# Nanobody mutants against a Pentapetalae nuclear transport protein

The target is annotated as a predicted nuclear transport protein from Pentapetalae and may be one domain of it.

Target sequence: MEEQAEMVGRAFVDHYYHLFDTERASLSSLYQPTSMLSFEGQKIFGVDDITSKLNQLPFDQCKHLISTIDSQPSSPTGGIVVFVSGSLQLPGEEHHLRFSQMFHLIPTPQGSFFLQNDIFRLNYG

Starting nanobody, numbered sequentially along the chain: QVQLVESGGGLAQAGGSLRLSCAASGRTSSISMMAWFRQPPGKEREFVAAGNWYVGSIYYADSVKGRFTISRDNAKNTVYLQMNSLKPEDTAVYYCAALELTIRRGIVVAIYWGQGTQVTVSS

Predicted starting complex, target first:
Amino acid sequence: MEEQAEMVGRAFVDHYYHLFDTERASLSSLYQPTSMLSFEGQKIFGVDDITSKLNQLPFDQCKHLISTIDSQPSSPTGGIVVFVSGSLQLPGEEHHLRFSQMFHLIPTPQGSFFLQNDIFRLNYG
Amino acid sequence: QVQLVESGGGLAQAGGSLRLSCAASGRTSSISMMAWFRQPPGKEREFVAAGNWYVGSIYYADSVKGRFTISRDNAKNTVYLQMNSLKPEDTAVYYCAALELTIRRGIVVAIYWGQGTQVTVSS
């Protein structure tokens, strides 16, 4: 349980930010109609609205630099909570922005996972 | 399916070195991450090191940073754990693990484990 959460969490984070930084439109396959994103306190629901928000962000050609990853099983039934801290590098910016992000992966009946909850915060200070 | 076989364990003196190998066979093209875990006597299995070879990320437990190095030989589908400056506390059964992760209509995951190799470090 804990070992699975650790491995899955690390692999998911690597894959997620790779897609975000290189192929952001592909992230839509991670969400479902019940999913919620909180982005700097703005709550956004469902696949279409979440995807629209992510694609409108001024993070073109950004690079996420991961500092820490913490993963926990959220229940005996297989959910995984992942907490990330790191920095975000934008083109032309000399200073990186610090960020934190939480993901809650929930199993599907088909044996995969989807993102039920996604919370993103820039850390100003 | 993926099969993992560890090798390179054995007896070492404190301050010495060992190199563990983990050979992967079967359908290995989908493996995105390989990791080492260890189980000390009477304790729970704990994380040691991991490498994501697709994106290049490498992770270490704090207790082994600077002493252990994870690496890969792509031609042989083999991952290594170079263990330097060994301590008696490093005594454990070391397990290799491999993870497949695919994003296709969700996040599809499979995890495979080896049978383990014993490492014993005497004072």

All structures and binding outcomes here are computed, and none has been tested experimentally.

## Ala97Phe, Leu99Phe, Gly106Arg

In the nanobody's CDR3, Ala97 touches target Met7, Leu99 rests on target Met7, Val8 and Ala11, and Gly106 shares a backbone hydrogen bond with target Ser29. Predicted affinity drops sharply, so the starting design remains the baseline. The mutant cannot be placed reliably, perhaps because the larger side chains crowd the interface.

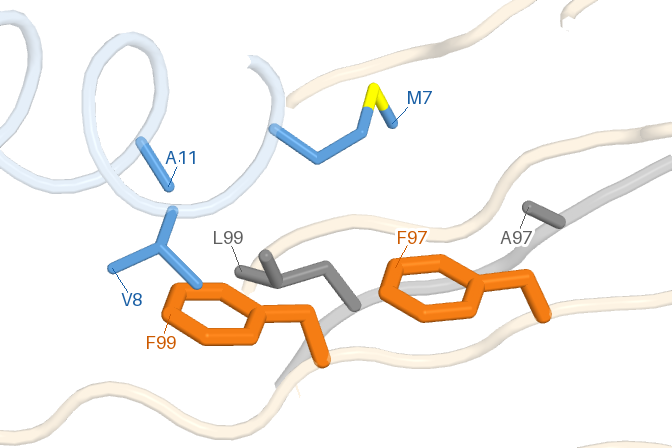
Leu99Phe and Ala97Phe with target Met7, Val8 and Ala11 (old side chains gray, new ones orange, target residues blue). The close-ups each come from a single predicted structure, whose polar contacts are dashed; the text follows the consensus of the predictions, so the two can differ.

## Ser57His, Tyr59Phe, Leu101Glu

CDR2 residues Ser57 and Tyr59 hydrogen-bond to target Asp14, and Tyr59 also lies against target Arg10 and Ile69. CDR3 Leu101 covers target Ala11, Phe12 and His15. The mutant is predicted to be strongly deleterious and is dropped. His57 keeps its hydrogen bond, Phe59 retains only packing, and Glu101 merely grazes target Ala11. A charge on this largely nonpolar patch and the missing hydroxyl may both contribute.

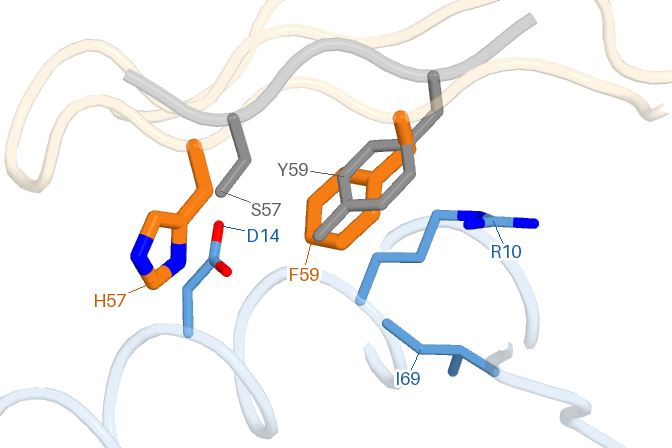
Tyr59Phe and Ser57His with target Arg10, Asp14 and Ile69.

## Ile103Leu

CDR3 Ile103 sits against target His15, Leu19 and Leu30. The mutation is predicted to be neutral and is not kept. Leu103 holds those contacts, reaches target Phe12 and hydrogen-bonds through its backbone to target Ser29, while binder Ile107 leaves target Leu30. The site seems to accept either hydrophobic shape.

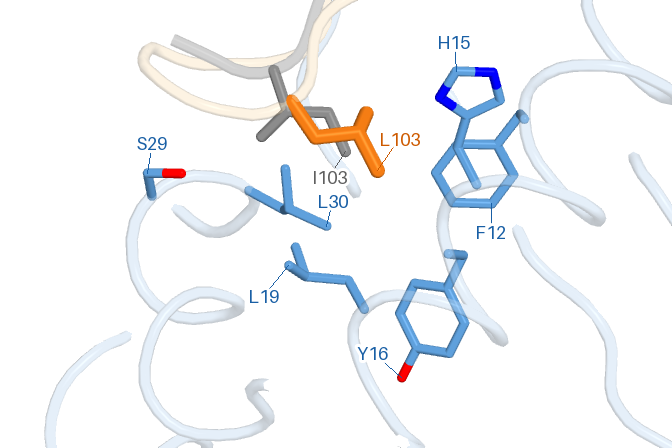
Ile103Leu with target Phe12, His15, Leu19, Ser29 and Leu30.

## Ser57Asn, Leu99Tyr, Val109Ile

Binder Ser57 bonds to target Asp14, Leu99 lies along the target's first helix, and CDR3 Val109 bridges target Val8 and Phe113. These mutations are predicted to weaken binding, and the baseline stands. Asn57 preserves the bond, but Tyr99 touches only target Met7, and Ile109 trades target Phe113 for Ala11. Added bulk may unseat CDR3, since binder Leu101 also loses target Phe12.

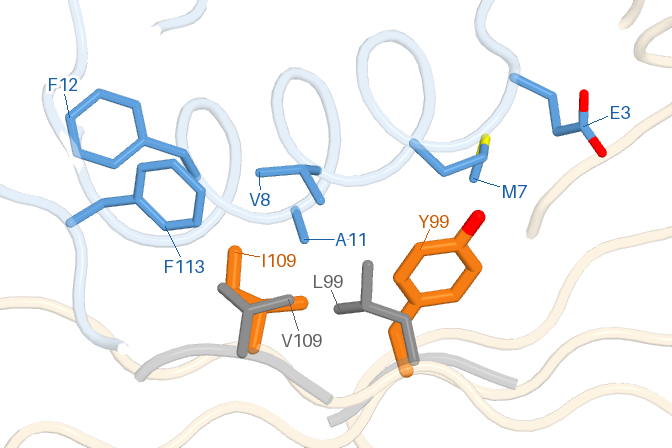
Leu99Tyr and Val109Ile with target Met7, Val8, Ala11 and Phe113.

## Tyr59Met

Binder Tyr59 spans target Arg10, Asp14 and Ile69. Predicted affinity decreases, so tyrosine stays. Met59 touches only target Arg10. In the framework, Phe47 loses its packing and Arg45 its salt bridge to target Glu3. Methionine probably cannot replace a flat ring that both packs and donates a hydrogen bond.

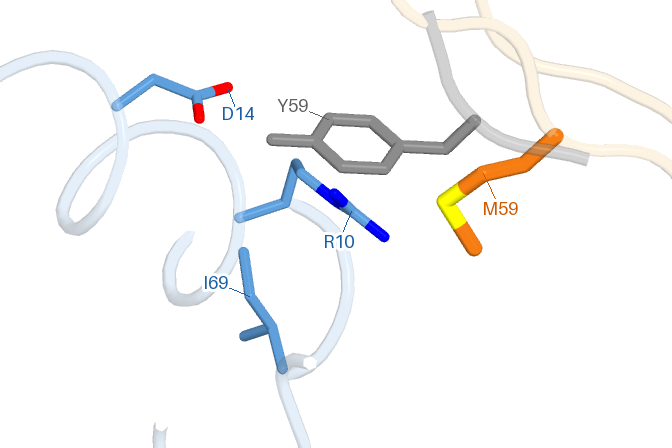
Tyr59Met with target Arg10, Asp14 and Ile69.

## Ile103Arg, Ile107Lys, Ile111Phe

In CDR3, Ile103 meets target His15, Leu19 and Leu30, and Ile111 meets target Gln4 and Met7. Ile107 nestles among target Phe12, Leu30, Leu105 and Phe113, pairing with the last through the backbone. The combination is predicted to be deleterious and is discarded. Phe111 keeps the old contacts, but Arg103 only brushes target His15, and Lys107 moves to target Gln110, Gly111 and Ser112. The hydrophobic pocket likely excludes charged groups.

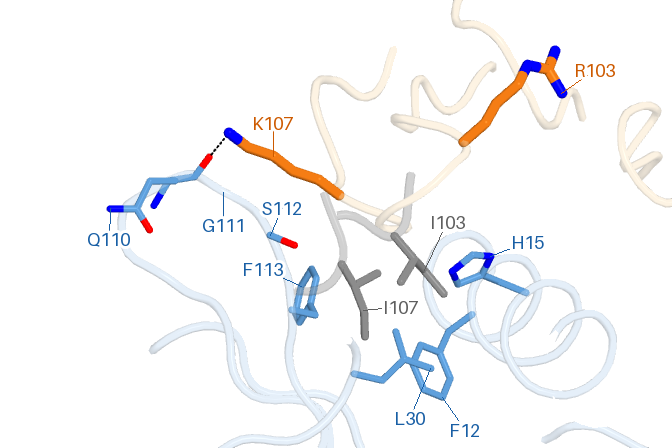
Ile107Lys and Ile103Arg with target Phe12, His15, Leu30, Gln110 and Phe113.

## Met33Leu

CDR1 Met33 contacts target Arg10 and Ala11. The mutation is predicted to strengthen binding and enters the baseline. Leu33 adds target Met7, although binder Leu99 gives up target Ala11. The branched, less flexible side chain may fit the helix more snugly.

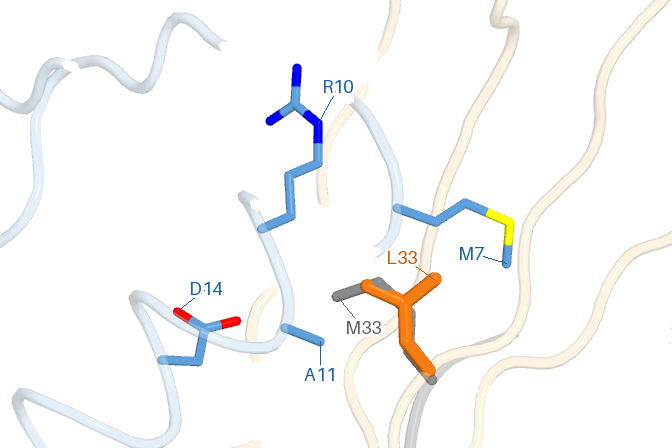
Met33Leu with target Met7, Arg10, Ala11 and Asp14.

## Ile103Met, Arg104Asp, Arg105Ser

Beside binder Ile103, which packs against target His15, Leu19 and Leu30, Arg104 has no lasting contact and Arg105 skims target Ser29 and Ser112. Predicted affinity increases, and all three mutations carry forward. Met103 lies against target Phe12, His15, Tyr16 and Leu30, with a backbone hydrogen bond to target Ser29. Asp104 and Ser105 stay peripheral. Better pocket filling or less positive charge could explain the gain, but the mutations are not tested separately.

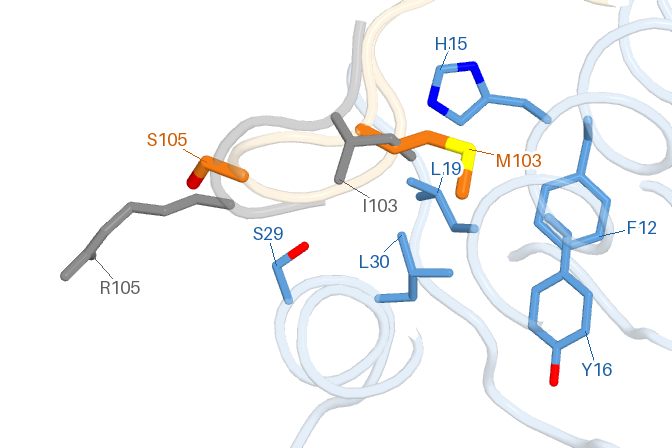
Ile103Met and Arg105Ser with target Phe12, His15, Tyr16, Ser29 and Leu30.

## Glu100Ile, Val108Thr, Val109Pro

In CDR3, Glu100 makes no steady contact, Val108 just reaches target Ser112, and Val109 rests on target Val8 and Phe113. The mutant is predicted to be beneficial and becomes the baseline. Thr108 hydrogen-bonds to target Ser112, Pro109 preserves valine's contacts, and Ile100 stays clear of the target. Binder Leu101 loses target His15. The new bond and a loop stiffened by proline are both plausible contributors.

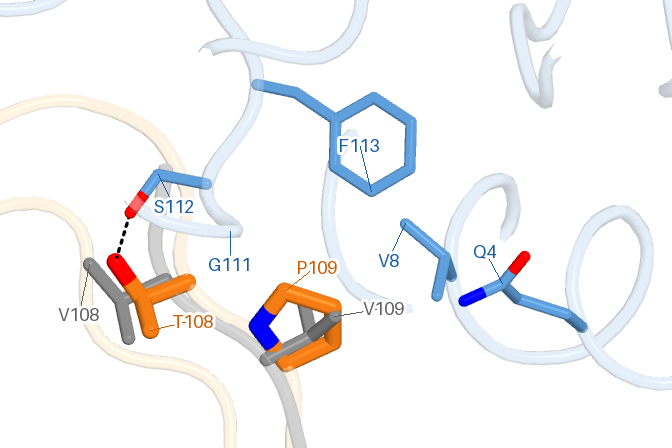
Val109Pro and Val108Thr with target Val8, Ser112 and Phe113.

## Ile111Gln

Binder Ile111 touches target Gln4 and Met7. Predicted affinity is essentially unchanged, and isoleucine is retained. Gln111 keeps only target Met7, which framework Trp113 now also reaches. This position appears to tolerate a polar group.

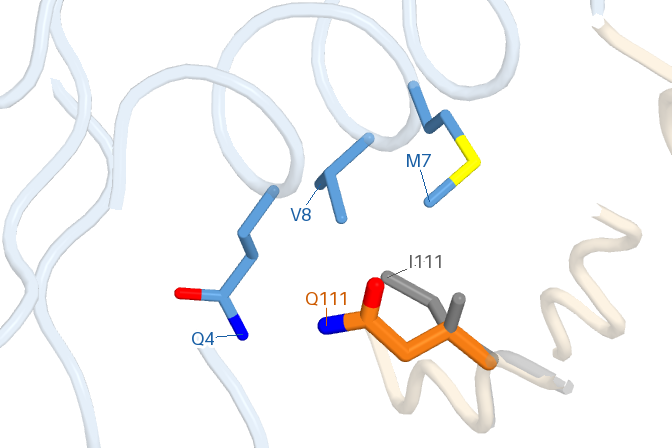
Ile111Gln with target Gln4, Met7 and Val8.

## Leu101His

Binder Leu101 now packs against target Ala11 and Phe12. This single mutation is predicted to weaken binding greatly and is rejected. His101 finds no stable partner, the nanobody shifts, and its Met103 loses target Tyr16 and the bond to target Ser29. Leucine probably anchors the loop on a nonpolar spot that a polar ring suits poorly.

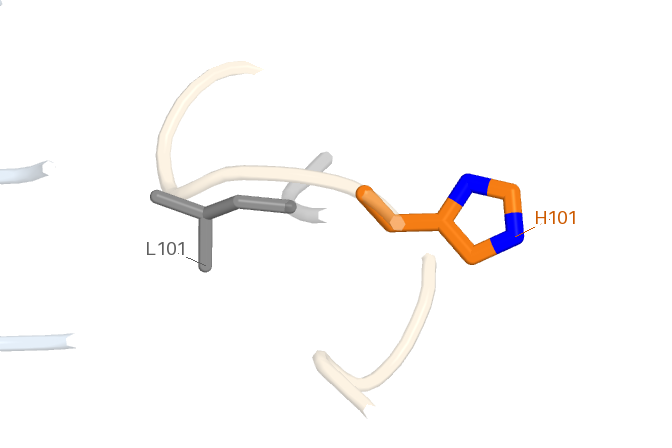
Leu101His, with the old binder overlaid on the new pose and no target residue near enough to draw.

## Tyr54His, Ser57Leu, Leu99Asn

CDR2 Tyr54 packs against and hydrogen-bonds to target His18. Binder Ser57 bonds to target Asp14, and Leu99 covers target Met7 and Val8. A large fall in predicted affinity leaves the baseline in place. No dependable pose emerges, so the cause is uncertain, but Leu57 cannot make serine's bond and Asn99 would put an amide on a hydrophobic surface.

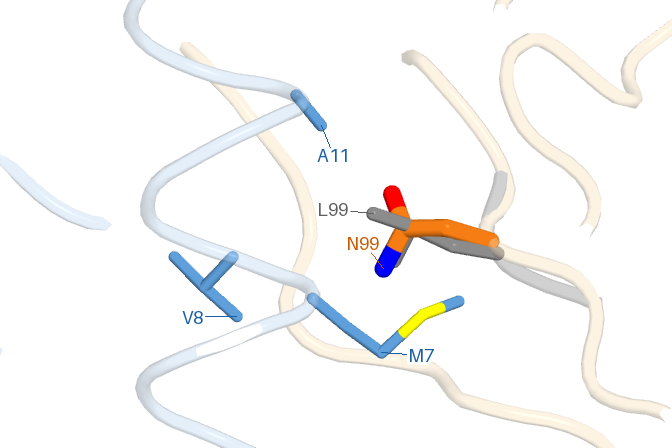
Leu99Asn with target Met7, Val8 and Ala11.

## Tyr54Arg

Binder Tyr54, the partner of target His18, is now changed alone. The predicted effect is neutral, and the mutation is not adopted. Arg54 has no persistent contact, which suggests that tyrosine's interaction with target His18 adds little.

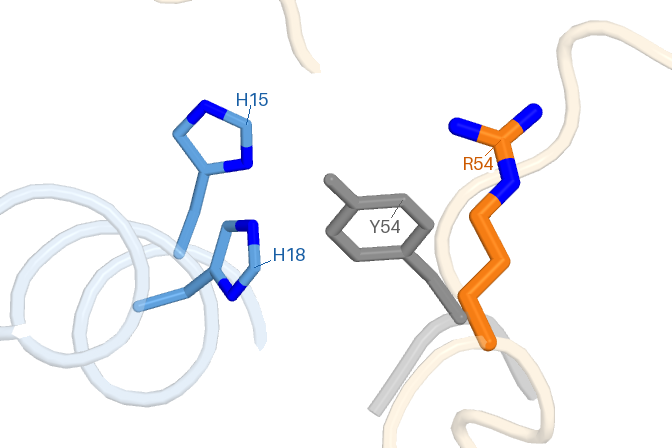
Tyr54Arg with target His15 and His18.

## Leu99Val, Ser105Asp, Thr108Asn

Binder Leu99 lies on target Met7 and Val8, Ser105 grazes target Ser29 and Ser112, and Thr108 bonds to target Ser112. The mutant is predicted to bind more weakly and is set aside. Val99 exchanges target Val8 for Ala11, Asp105 remains peripheral, and Asn108 loses the hydrogen bond. Binder Leu33 also leaves target Met7. Altered packing or the lost bond could be responsible.

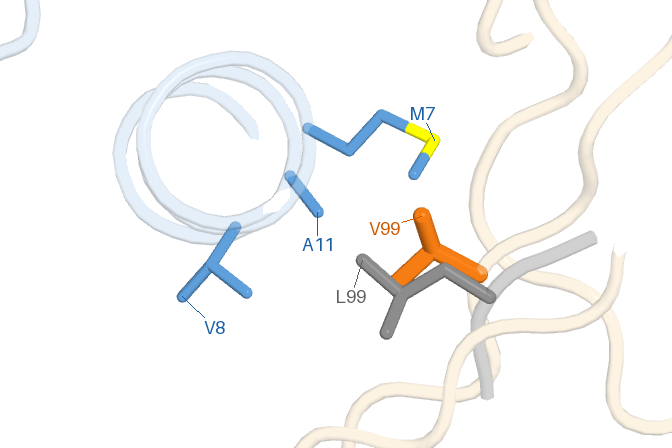
Leu99Val with target Met7, Val8 and Ala11.

## Tyr54Gln, Tyr59Arg, Leu101Pro

Binder Tyr54 meets target His18, Tyr59 meets target Arg10, Asp14 and Ile69, and Leu101 meets target Ala11 and Phe12. The mutations are predicted to be severely deleterious and are not kept. The model settles on no reliable pose. The earlier single mutants point to positions 59 and 101 as likelier causes than 54.

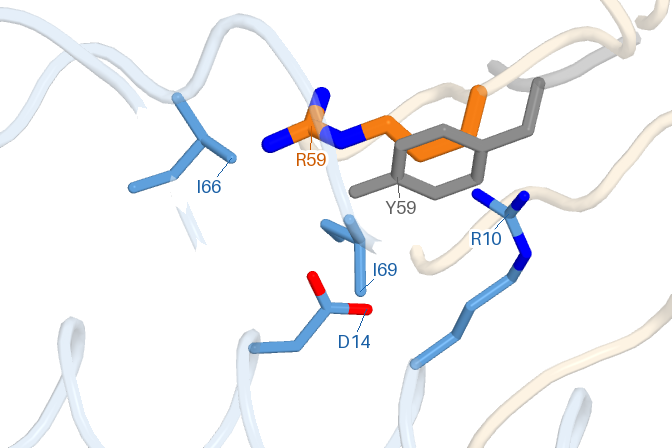
Tyr59Arg with target Arg10, Asp14, Ile66 and Ile69.

## Leu101Gly, Asp104Gly, Thr108Leu

Binder Leu101 sits on target Ala11 and Phe12, Asp104 lightly touches target Ser29, and Thr108 bonds to target Ser112. Predicted affinity falls steeply, and the baseline is unchanged. The pose shifts: Gly101 has no steady contact, Gly104 bonds through its backbone to target Ser112, and Leu108 rests on target Gly111. Binder Met103 loses its bonds and packing with target Ser29 and Tyr16, respectively, as with Leu101His, suggesting that the missing leucine matters here too.

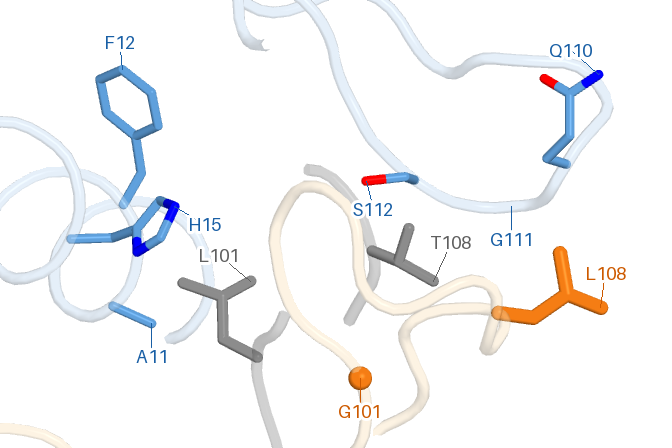
Leu101Gly and Thr108Leu with target Ala11, Phe12, Gly111 and Ser112.

## Overall design and target preferences

The best design carries Met33Leu, Glu100Ile, Ile103Met, Arg104Asp, Arg105Ser, Val108Thr and Val109Pro. Its interface is modelled with confidence, and its predicted affinity is far above that of the starting design.

Final sequence: QVQLVESGGGLAQAGGSLRLSCAASGRTSSISLMAWFRQPPGKEREFVAAGNWYVGSIYYADSVKGRFTISRDNAKNTVYLQMNSLKPEDTAVYYCAALILTMDSGITPAIYWGQGTQVTVSS

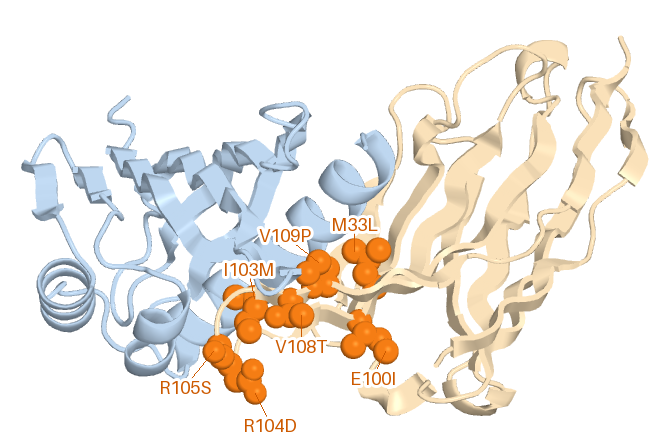
The final complex, with the target pale blue, the binder pale orange and side chains that differ from the start as orange spheres.

The predictions favor aliphatic side chains along the target helix bearing Met7, Val8, Ala11 and Phe12, with leucine at binder positions 33, 99 and 101. Every mutant that replaces Leu101 has much lower predicted affinity. Those replacing Leu99 also decline, though always alongside other mutations.

The neighboring pocket, lined by target Phe12, Leu30 and Phe113, appears to want hydrophobic residues such as binder Met103 and Ile107, supported by backbone bonds to target Ser29 and Phe113. Binder Thr108 and Pro109 belong to a favored combination beside it. Target Asp14 is best served in these models by Tyr59 and a hydrogen-bond donor at binder position 57, while binder positions 54 and 111 are more permissive.

The predictions argue against charges at binder positions 101, 103 and 107, aromatic bulk at 97 and 99, and giving up Tyr59.